Biochemist: How does a binder grip a site where a few hydrophobic side chains lie among arginines, a lysine and acidic residues? That is the problem on this patch of helix, strand and loop in phosphoribosyl-AMP cyclohydrolase.

The target sequence is: MAEQPLEIDFDKAGGVVPVVTQDYRSGRVLMVAYMNREAFAETVKTGRACYFSRSRNRLWRKGEESGNFQTIREIRLDCDADTILLRVDQHGDGAACHEGYESCFFRLLDGGRWVTSEPRKVDPAKYGSSYGHSSKGGAS

The starting nanobody is: EVQLVESGGGVVQPGGSLRLSCVASRIIFSITLMAWYRQTPGNQRDWLATIFPNGATFYADSVKGRFTVSRDNAKNTVYLQMNSLRPEDTALYYCRDLYDGYWGQGTLVTVSS

In silico complex, binder last:
Amino acid sequence: MAEQPLEIDFDKAGGVVPVVTQDYRSGRVLMVAYMNREAFAETVKTGRACYFSRSRNRLWRKGEESGNFQTIREIRLDCDADTILLRVDQHGDGAACHEGYESCFFRLLDGGRWVTSEPRKVDPAKYGSSYGHSSKGGAS
Amino acid sequence: EVQLVESGGGVVQPGGSLRLSCVASRIIFSITLMAWYRQTPGNQRDWLATIFPNGATFYADSVKGRFTVSRDNAKNTVYLQMNSLRPEDTALYYCRDLYDGYWGQGTLVTVSS
């Protein structure tokens, strides 16, 4: 039963909230992005993660082109009602990161350096070699 | 093969009520978000409501307060209780499995004045 009239506080940060996306089965944090009201509505309508790209000022339907879409298992809201945790199944090549890694958090601080700590799941050239897509594909 | 079978449609007078059912087979119902949509001829299917496995619900503004979605996970069934029906609610009603994207075949609701 939905007992609480919980309202997501989109207004606190100019109409968006941060979203942490976690793999449901492994518990791995996959990425951080943003949602506005429209992105949240689209997510609940489709059962697939839809973010808001602040840099492009538009909806970002995760995996629409790559096939790496994320189906929703669970949505949680933090104690301040201003941050969403999406718990998802990651589809496609299993790469939430446009660089071909399972997670965007593939760099580890080790010995004063940022080192790549895991192999790629897929060669990112598969997704955008013809138009040279940049690392800025994610919503900020 | 996955099947979603809607039932409970019919003809009702304005202000009346109907309860739609959708029975799902060969899906993992306990983890699946389910949704109701409706469609009039020549138009896109309009989203009405989503229900999560834990019972959390979301509604389109056009039906909020009049329609109630519920589910019985033991029976692999989702329901749409439609109250205060209006002629503009006349449509073919579909349930949808939001995990894999399957659609039912629909059940017709006619609200005649």
């Amino acid at each position: 039963m939905a007992e609480q009239p919980l309202e997501i506080d989109f207004d606190k940060a100019g109409g968006v909230v941060p979203v942490v996306t976690q793999d449901y089965r492994s518990g791995r944090v996959l990425m951080v992005a943003y949602m506005n009201r429209e992105a949240f509505a689209e997510t609940v309508k489709t059962g697939r993660a839809c973010y808001f790209s602040r840099s492009r000022n538009r909806l970002w339907r995760k995996g629409e082109e790559s096939g790496n879409f994320q189906t929703i298992r669970e949505i949680r809201l933090d104690c301040d009602a201003d941050t969403i945790l999406l718990r998802v199944d990651q589809h496609g090549d299993g790469a939430a990161c446009h660089e071909g890694y399972e997670s965007c958090f593939f760099r580890l601080l080790d010995g004063g350096r940022w080192v790549t700590s895991e192999p790629r799941k897929v060669d990112p050239a598969k997704y955008g070699s013809s138009y040279g897509h940049s690392s800025k594909g994610g919503a900020s | 093969e996955v099947q979603l079978v809607e039932s409970g449609g019919g003809v009702v007078q304005p202000g009346g009520s109907l309860r739609l059912s959708c029975v799902a087979s060969r899906i993992i119902f306990s983890i699946t978000l389910m949704a109701w949509y409706r469609q009039t001829p020549g138009n896109q299917r309009d989203w009405l409501a989503t229900i999560f496995p834990n019972g959390a619900t979301f509604y389109a503004d056009s039906v909020k307060g009049r329609f109630t979605v519920s589910r019985d996970n033991a029976k692999n069934t989702v329901y749409l209780q439609m109250n205060s029906l209006r002629p503009e609610d006349t449509a073919l009603y579909y349930c949808r499995d939001l995990y894999d994207g399957y659609w039912g075949q629909g059940t017709l609701v006619t609200v005649s004045s």

Structural biologist: Every structure and binding effect we discuss is a computational prediction, not a measurement. Numbering is sequential along each chain, not by an antibody scheme.

Initially, binder F58 rests on target F40 and V44, binder F52 on target I72 and I75, and binder W47 on target K45. Binder Y37 and T50 hydrogen-bond to the target's helix backbone at K45 and V44, respectively.

Biochemist: What does Y to A at position 99 of the binder do?

Structural biologist: Y99, in CDR3, lies against target T71 and D89, hydrogen-bonding to the latter. The variant is predicted to bind better and becomes the best design so far. A99 only grazes target T71 and R73, but target R73 gains a hydrogen bond from the binder's I31 backbone and contact with binder L33. Removing the ring may let CDR1 settle closer.

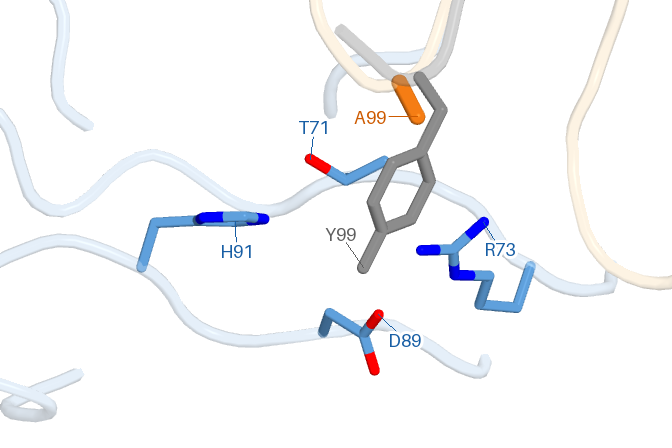
Y to A at position 99, with the old side chain gray, the new one orange, and target T71, R73, D89 and H91 blue. The close-ups each come from a single predicted structure, whose polar contacts are dashed; a bond that most other predictions lack is treated as absent in the text.

Biochemist: What about I to Q at position 31, T to K at position 32 and F to K at position 58?

Structural biologist: I31 packs against target R73 and bonds to it through its backbone, T32 brushes that arginine, and F58, in CDR2, covers target F40 and V44. The calculation strongly disfavors the combination, and no reliable binding arrangement emerges. Lost hydrophobic contact or added positive charge could be responsible.

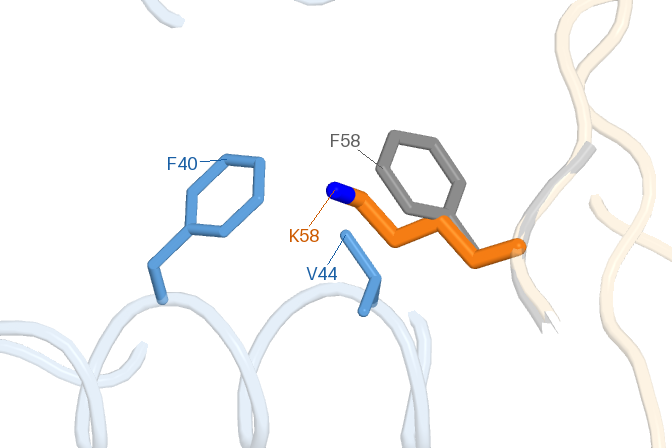
F to K at position 58, overlaid on the earlier pose beside target F40 and V44.

Biochemist: And L to Q at position 33?

Structural biologist: L33, in CDR1, leans on target I72 and R73. This variant is predicted to bind far worse, and its placement is uncertain. With the surrounding binder residues as they are, glutamine may be unable to make up for leucine's packing.

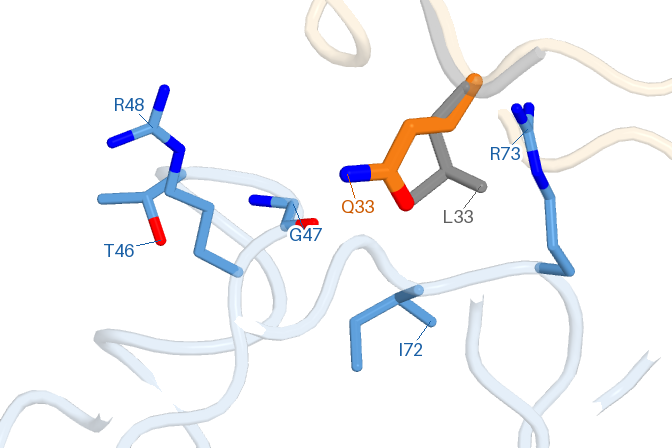
L to Q at position 33, superimposed on the earlier pose near target G47, I72 and R73.

Biochemist: Suppose we combine T to A at position 50, P to S at position 53 and F to L at position 58.

Structural biologist: All lie in CDR2. T50 touches target V44 and bonds to its backbone, P53 skims target R73, and F58 meets target F40 and V44. The set is computed to be highly unfavorable, with no dependable pose. A weaker hold on the helix is plausible, though no single replacement can be blamed.

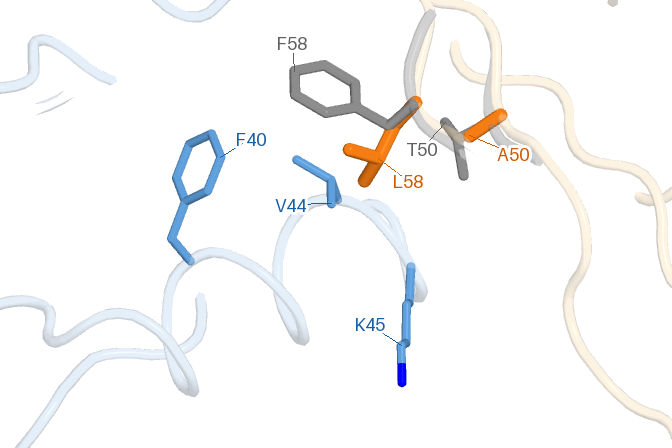
F to L at position 58 and T to A at position 50, on the earlier pose with target F40, V44 and K45.

Biochemist: How does I to R at position 31 fare?

Structural biologist: I31 has its packing and backbone hydrogen bond with target R73. Arginine here is predicted to bind much worse, so the best design so far still carries only A99. There is no trustworthy pose whose contacts could explain the loss.

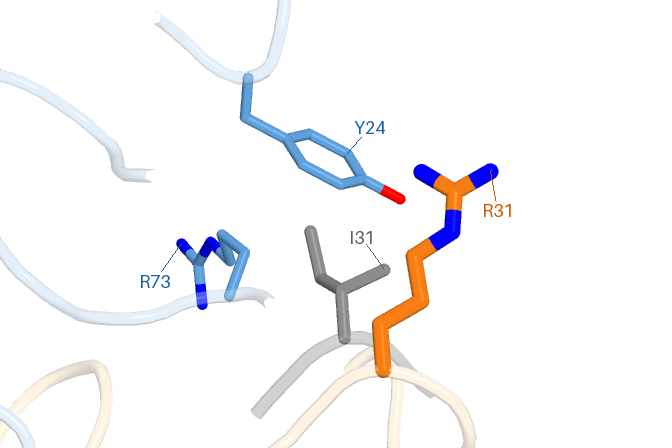
I to R at position 31, with target Y24 and R73.

Biochemist: What about I to R at position 31, L to Q at position 33 and L to G at position 98 together?

Structural biologist: I31 contacts target R73, L33 target I72 and R73, and L98, in CDR3, target T46 and G47. The combination is favored by the calculation, and all three are carried forward.

The nanobody shifts. Its Q33 hydrogen-bonds to the backbone of target V44 and K45 and rests on target G47, while its G98 makes only light contact. Binder R31 lies against target R73, despite the like charges of that residue and target R25. Binder Y37 regains its bond to the target's K45 backbone, binder W47 reaches target V44, and binder P53 presses on target R73.

R31 and Q33 are each strongly disfavored alone, so context matters. Perhaps removing the bulk of L98 lets glutamine reach the helix backbone, but no variant isolates G98.

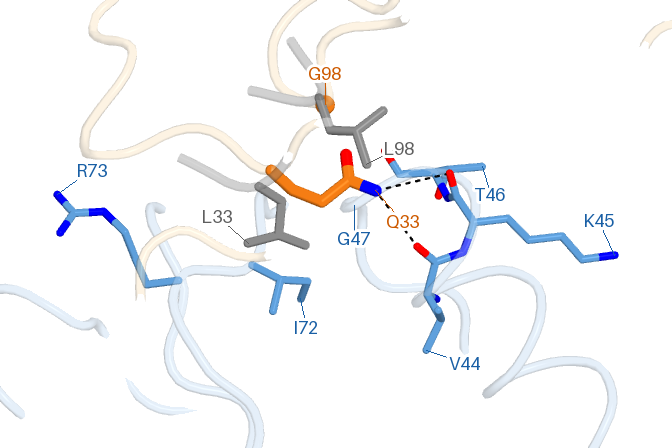
L to Q at position 33 and L to G at position 98, with target V44 through G47, I72 and R73.

Biochemist: Take T to I at position 50, R to Q at position 96 and A to K at position 99.

Structural biologist: T50 bonds to the target's V44 backbone, R96 grazes target T46, and the A99 backbone now bonds to target R48. This variant is predicted to bind far worse and cannot be placed reliably. Isoleucine lacks threonine's hydroxyl, and lysine brings positive charge toward target R48; either might matter.

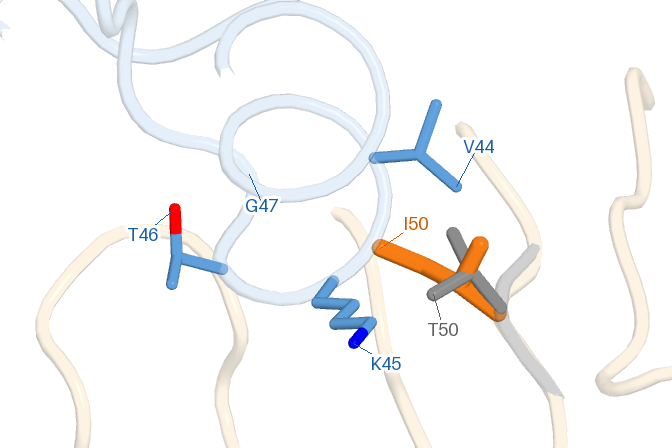
T to I at position 50, overlaid on the earlier pose near target V44 through G47.

Biochemist: And Q to L at position 33, F to V at position 58 and G to L at position 98?

Structural biologist: Q33 bonds to the target's helix backbone, F58 covers target F40 and V44, and G98 skims target T46 through R48 and T71. The calculation heavily disfavors the set, leaving no clear pose. Restoring both leucines may undo the shifted fit, while valine offers less surface than phenylalanine.

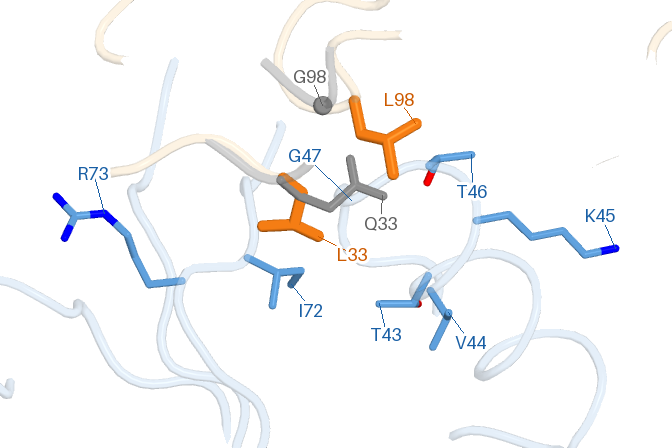
Q to L at position 33 and G to L at position 98, on the earlier pose beside target T43 through G47.

Biochemist: What happens with R to L at position 31 and P to G at position 53?

Structural biologist: Both old residues lie against target R73. The pair is computed to be very unfavorable, and the geometry is uncertain. Any relief of charge repulsion is apparently outweighed, perhaps by lost packing or a floppier CDR2.

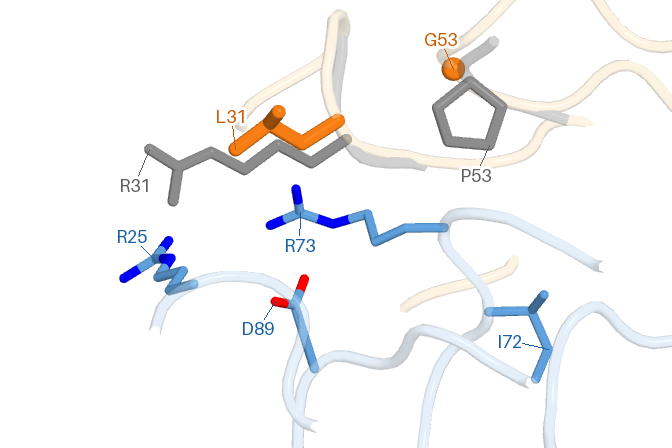
R to L at position 31 and P to G at position 53, with target R25, I72, R73 and D89.

Biochemist: Consider Q to L at position 33, T to M at position 50 and F to A at position 58.

Structural biologist: Q33 and T50 bond to the target's helix backbone, and F58 rests on that helix's F40 and V44. Predicted binding is much worse, with no credible pose. The likely cost is removing polar groups and an aromatic ring that all face the same helix.

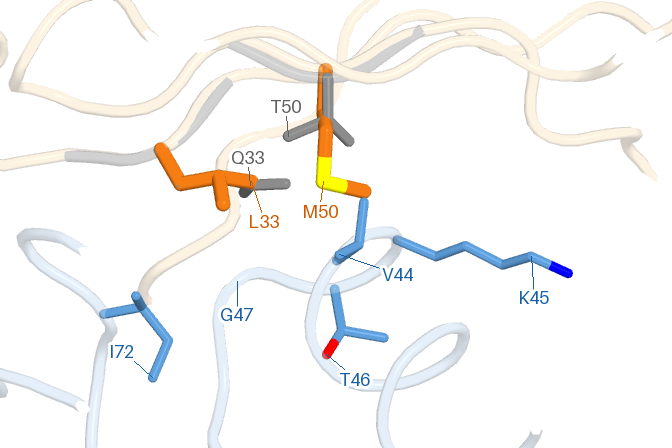
Q to L at position 33 and T to M at position 50, superimposed on the earlier pose near target V44 through G47.

Biochemist: What about N to D at position 54?

Structural biologist: N54, in CDR2, only brushes target R73 and E74. The replacement is strongly disfavored by the calculation, and no firm pose results. Repulsion from target E74 is conceivable, but such faint contacts do not explain so large an effect.

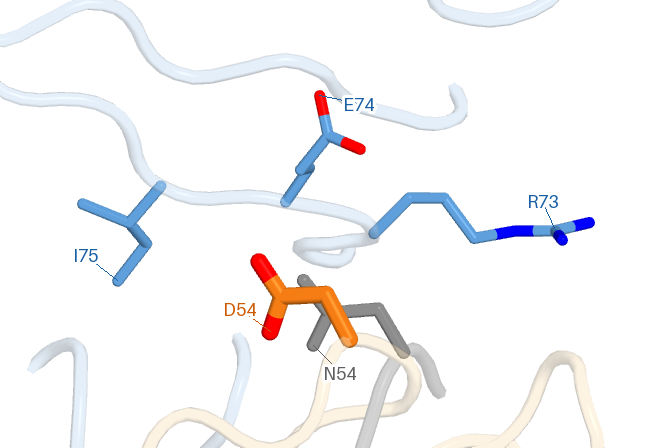
N to D at position 54, with target R73, E74 and I75.

Biochemist: And Q to Y at position 33?

Structural biologist: Q33 bonds to the backbone of target V44 and K45 and sits against target G47. With tyrosine, the nanobody is predicted to bind far worse and has no settled placement. A rigid ring probably cannot reproduce the amide's hydrogen bonds in that space.

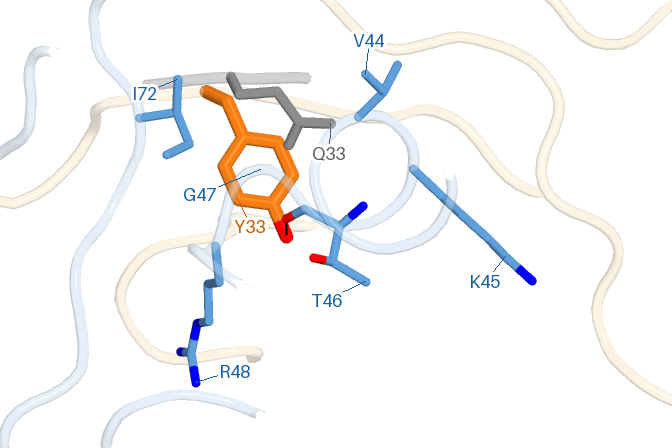
Q to Y at position 33, with target V44 through R48 and I72.

Biochemist: How about R to K at position 31 with T to V at position 50?

Structural biologist: R31 leans on target R73, and T50 touches target V44 and bonds to its backbone. This is computed to be highly unfavorable, without a reliable pose. Both replacements look conservative, yet valine loses the hydroxyl and lysine the flat guanidinium group; either loss could count.

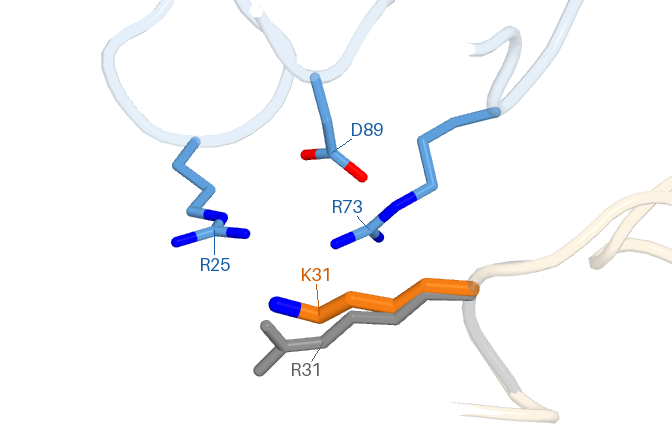
R to K at position 31, overlaid on the earlier pose with target R25, R73 and D89.

Biochemist: What of R to L at position 31 with Q to L at position 33?

Structural biologist: R31 meets target R73, and Q33 holds the target's helix backbone. The variant is predicted to bind much worse, and its contacts are uncertain. Leucine's side chain cannot hydrogen-bond as glutamine's does, which may be part of the reason.

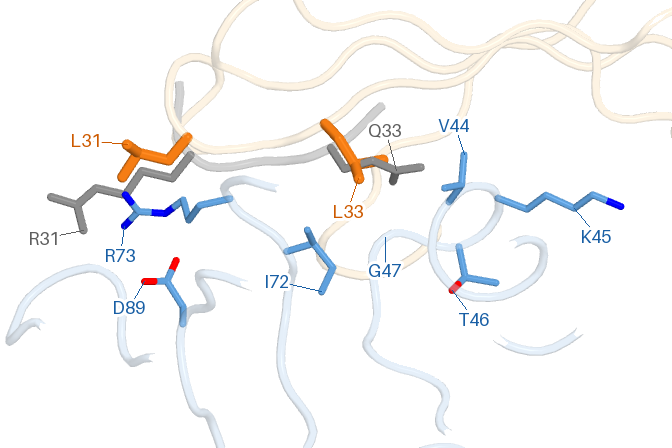
Q to L at position 33 and R to L at position 31, with target V44 through G47, R73 and D89.

Biochemist: And D to H at position 100 with G to D at position 101?

Structural biologist: Both old residues, in CDR3, lightly touch target R48. The pair is computed to be favorable and is kept. H100 still only grazes that arginine, but D101 forms a salt bridge with it, and the binder's G98 backbone gains a hydrogen bond to it. Moving the negative charge one position along probably aligns it better, although the replacements are not assessed separately.

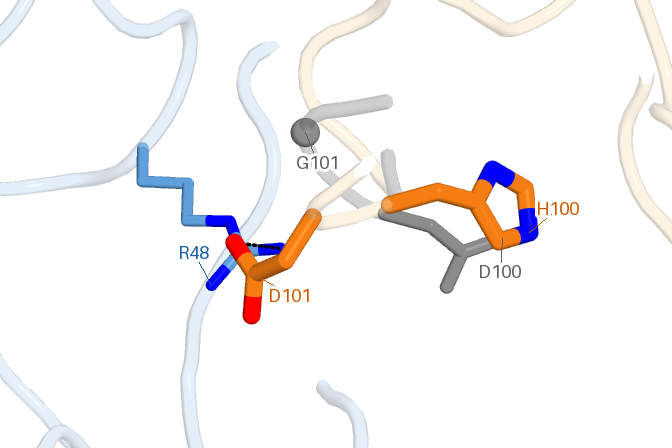
G to D at position 101 and D to H at position 100, with target R48.

Biochemist: Which design is best overall?

Structural biologist: That one, carrying R31, Q33, G98, A99, H100 and D101. It is predicted to bind far better than the starting nanobody, with a confidently modelled interface.

Its sequence is: EVQLVESGGGVVQPGGSLRLSCVASRIIFSRTQMAWYRQTPGNQRDWLATIFPNGATFYADSVKGRFTVSRDNAKNTVYLQMNSLRPEDTALYYCRDGAHDYWGQGTLVTVSS

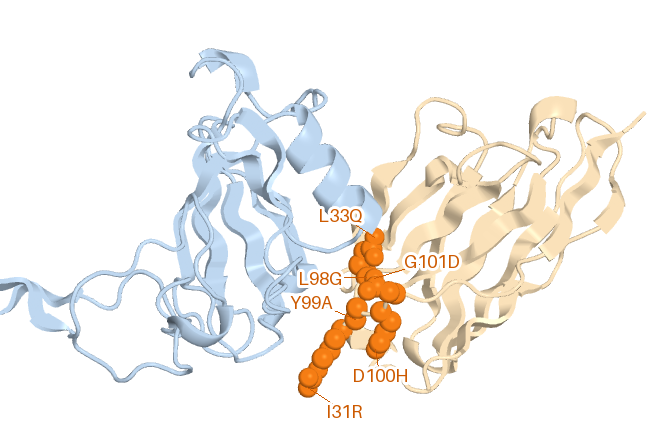
The whole final complex, with the target pale blue, the binder pale orange, and side chains that differ from the start as orange spheres.

Biochemist: So what does this target want from a binder?

Structural biologist: The predictions favor polar side chains that reach the target's V44 and K45 backbone, here binder Q33, T50 and Y37. Around them sit aromatics: binder F58 and W47 on the helix, and binder F52 on target I72 and I75. Of those rings, only position 58 is varied, and never alone.

In CDR3, they favor small residues at 98 and 99, whose backbones bond to target R48, and an acid at 101 to pair with it. Binder R31 and P53 cover target R73, but R31 and Q33 are favored only as a package with G98.

They argue against tyrosine at binder position 33, aspartate at 54, and combinations that strip away the Q33 amide, the T50 hydroxyl, the F58 ring or the packing on target R73.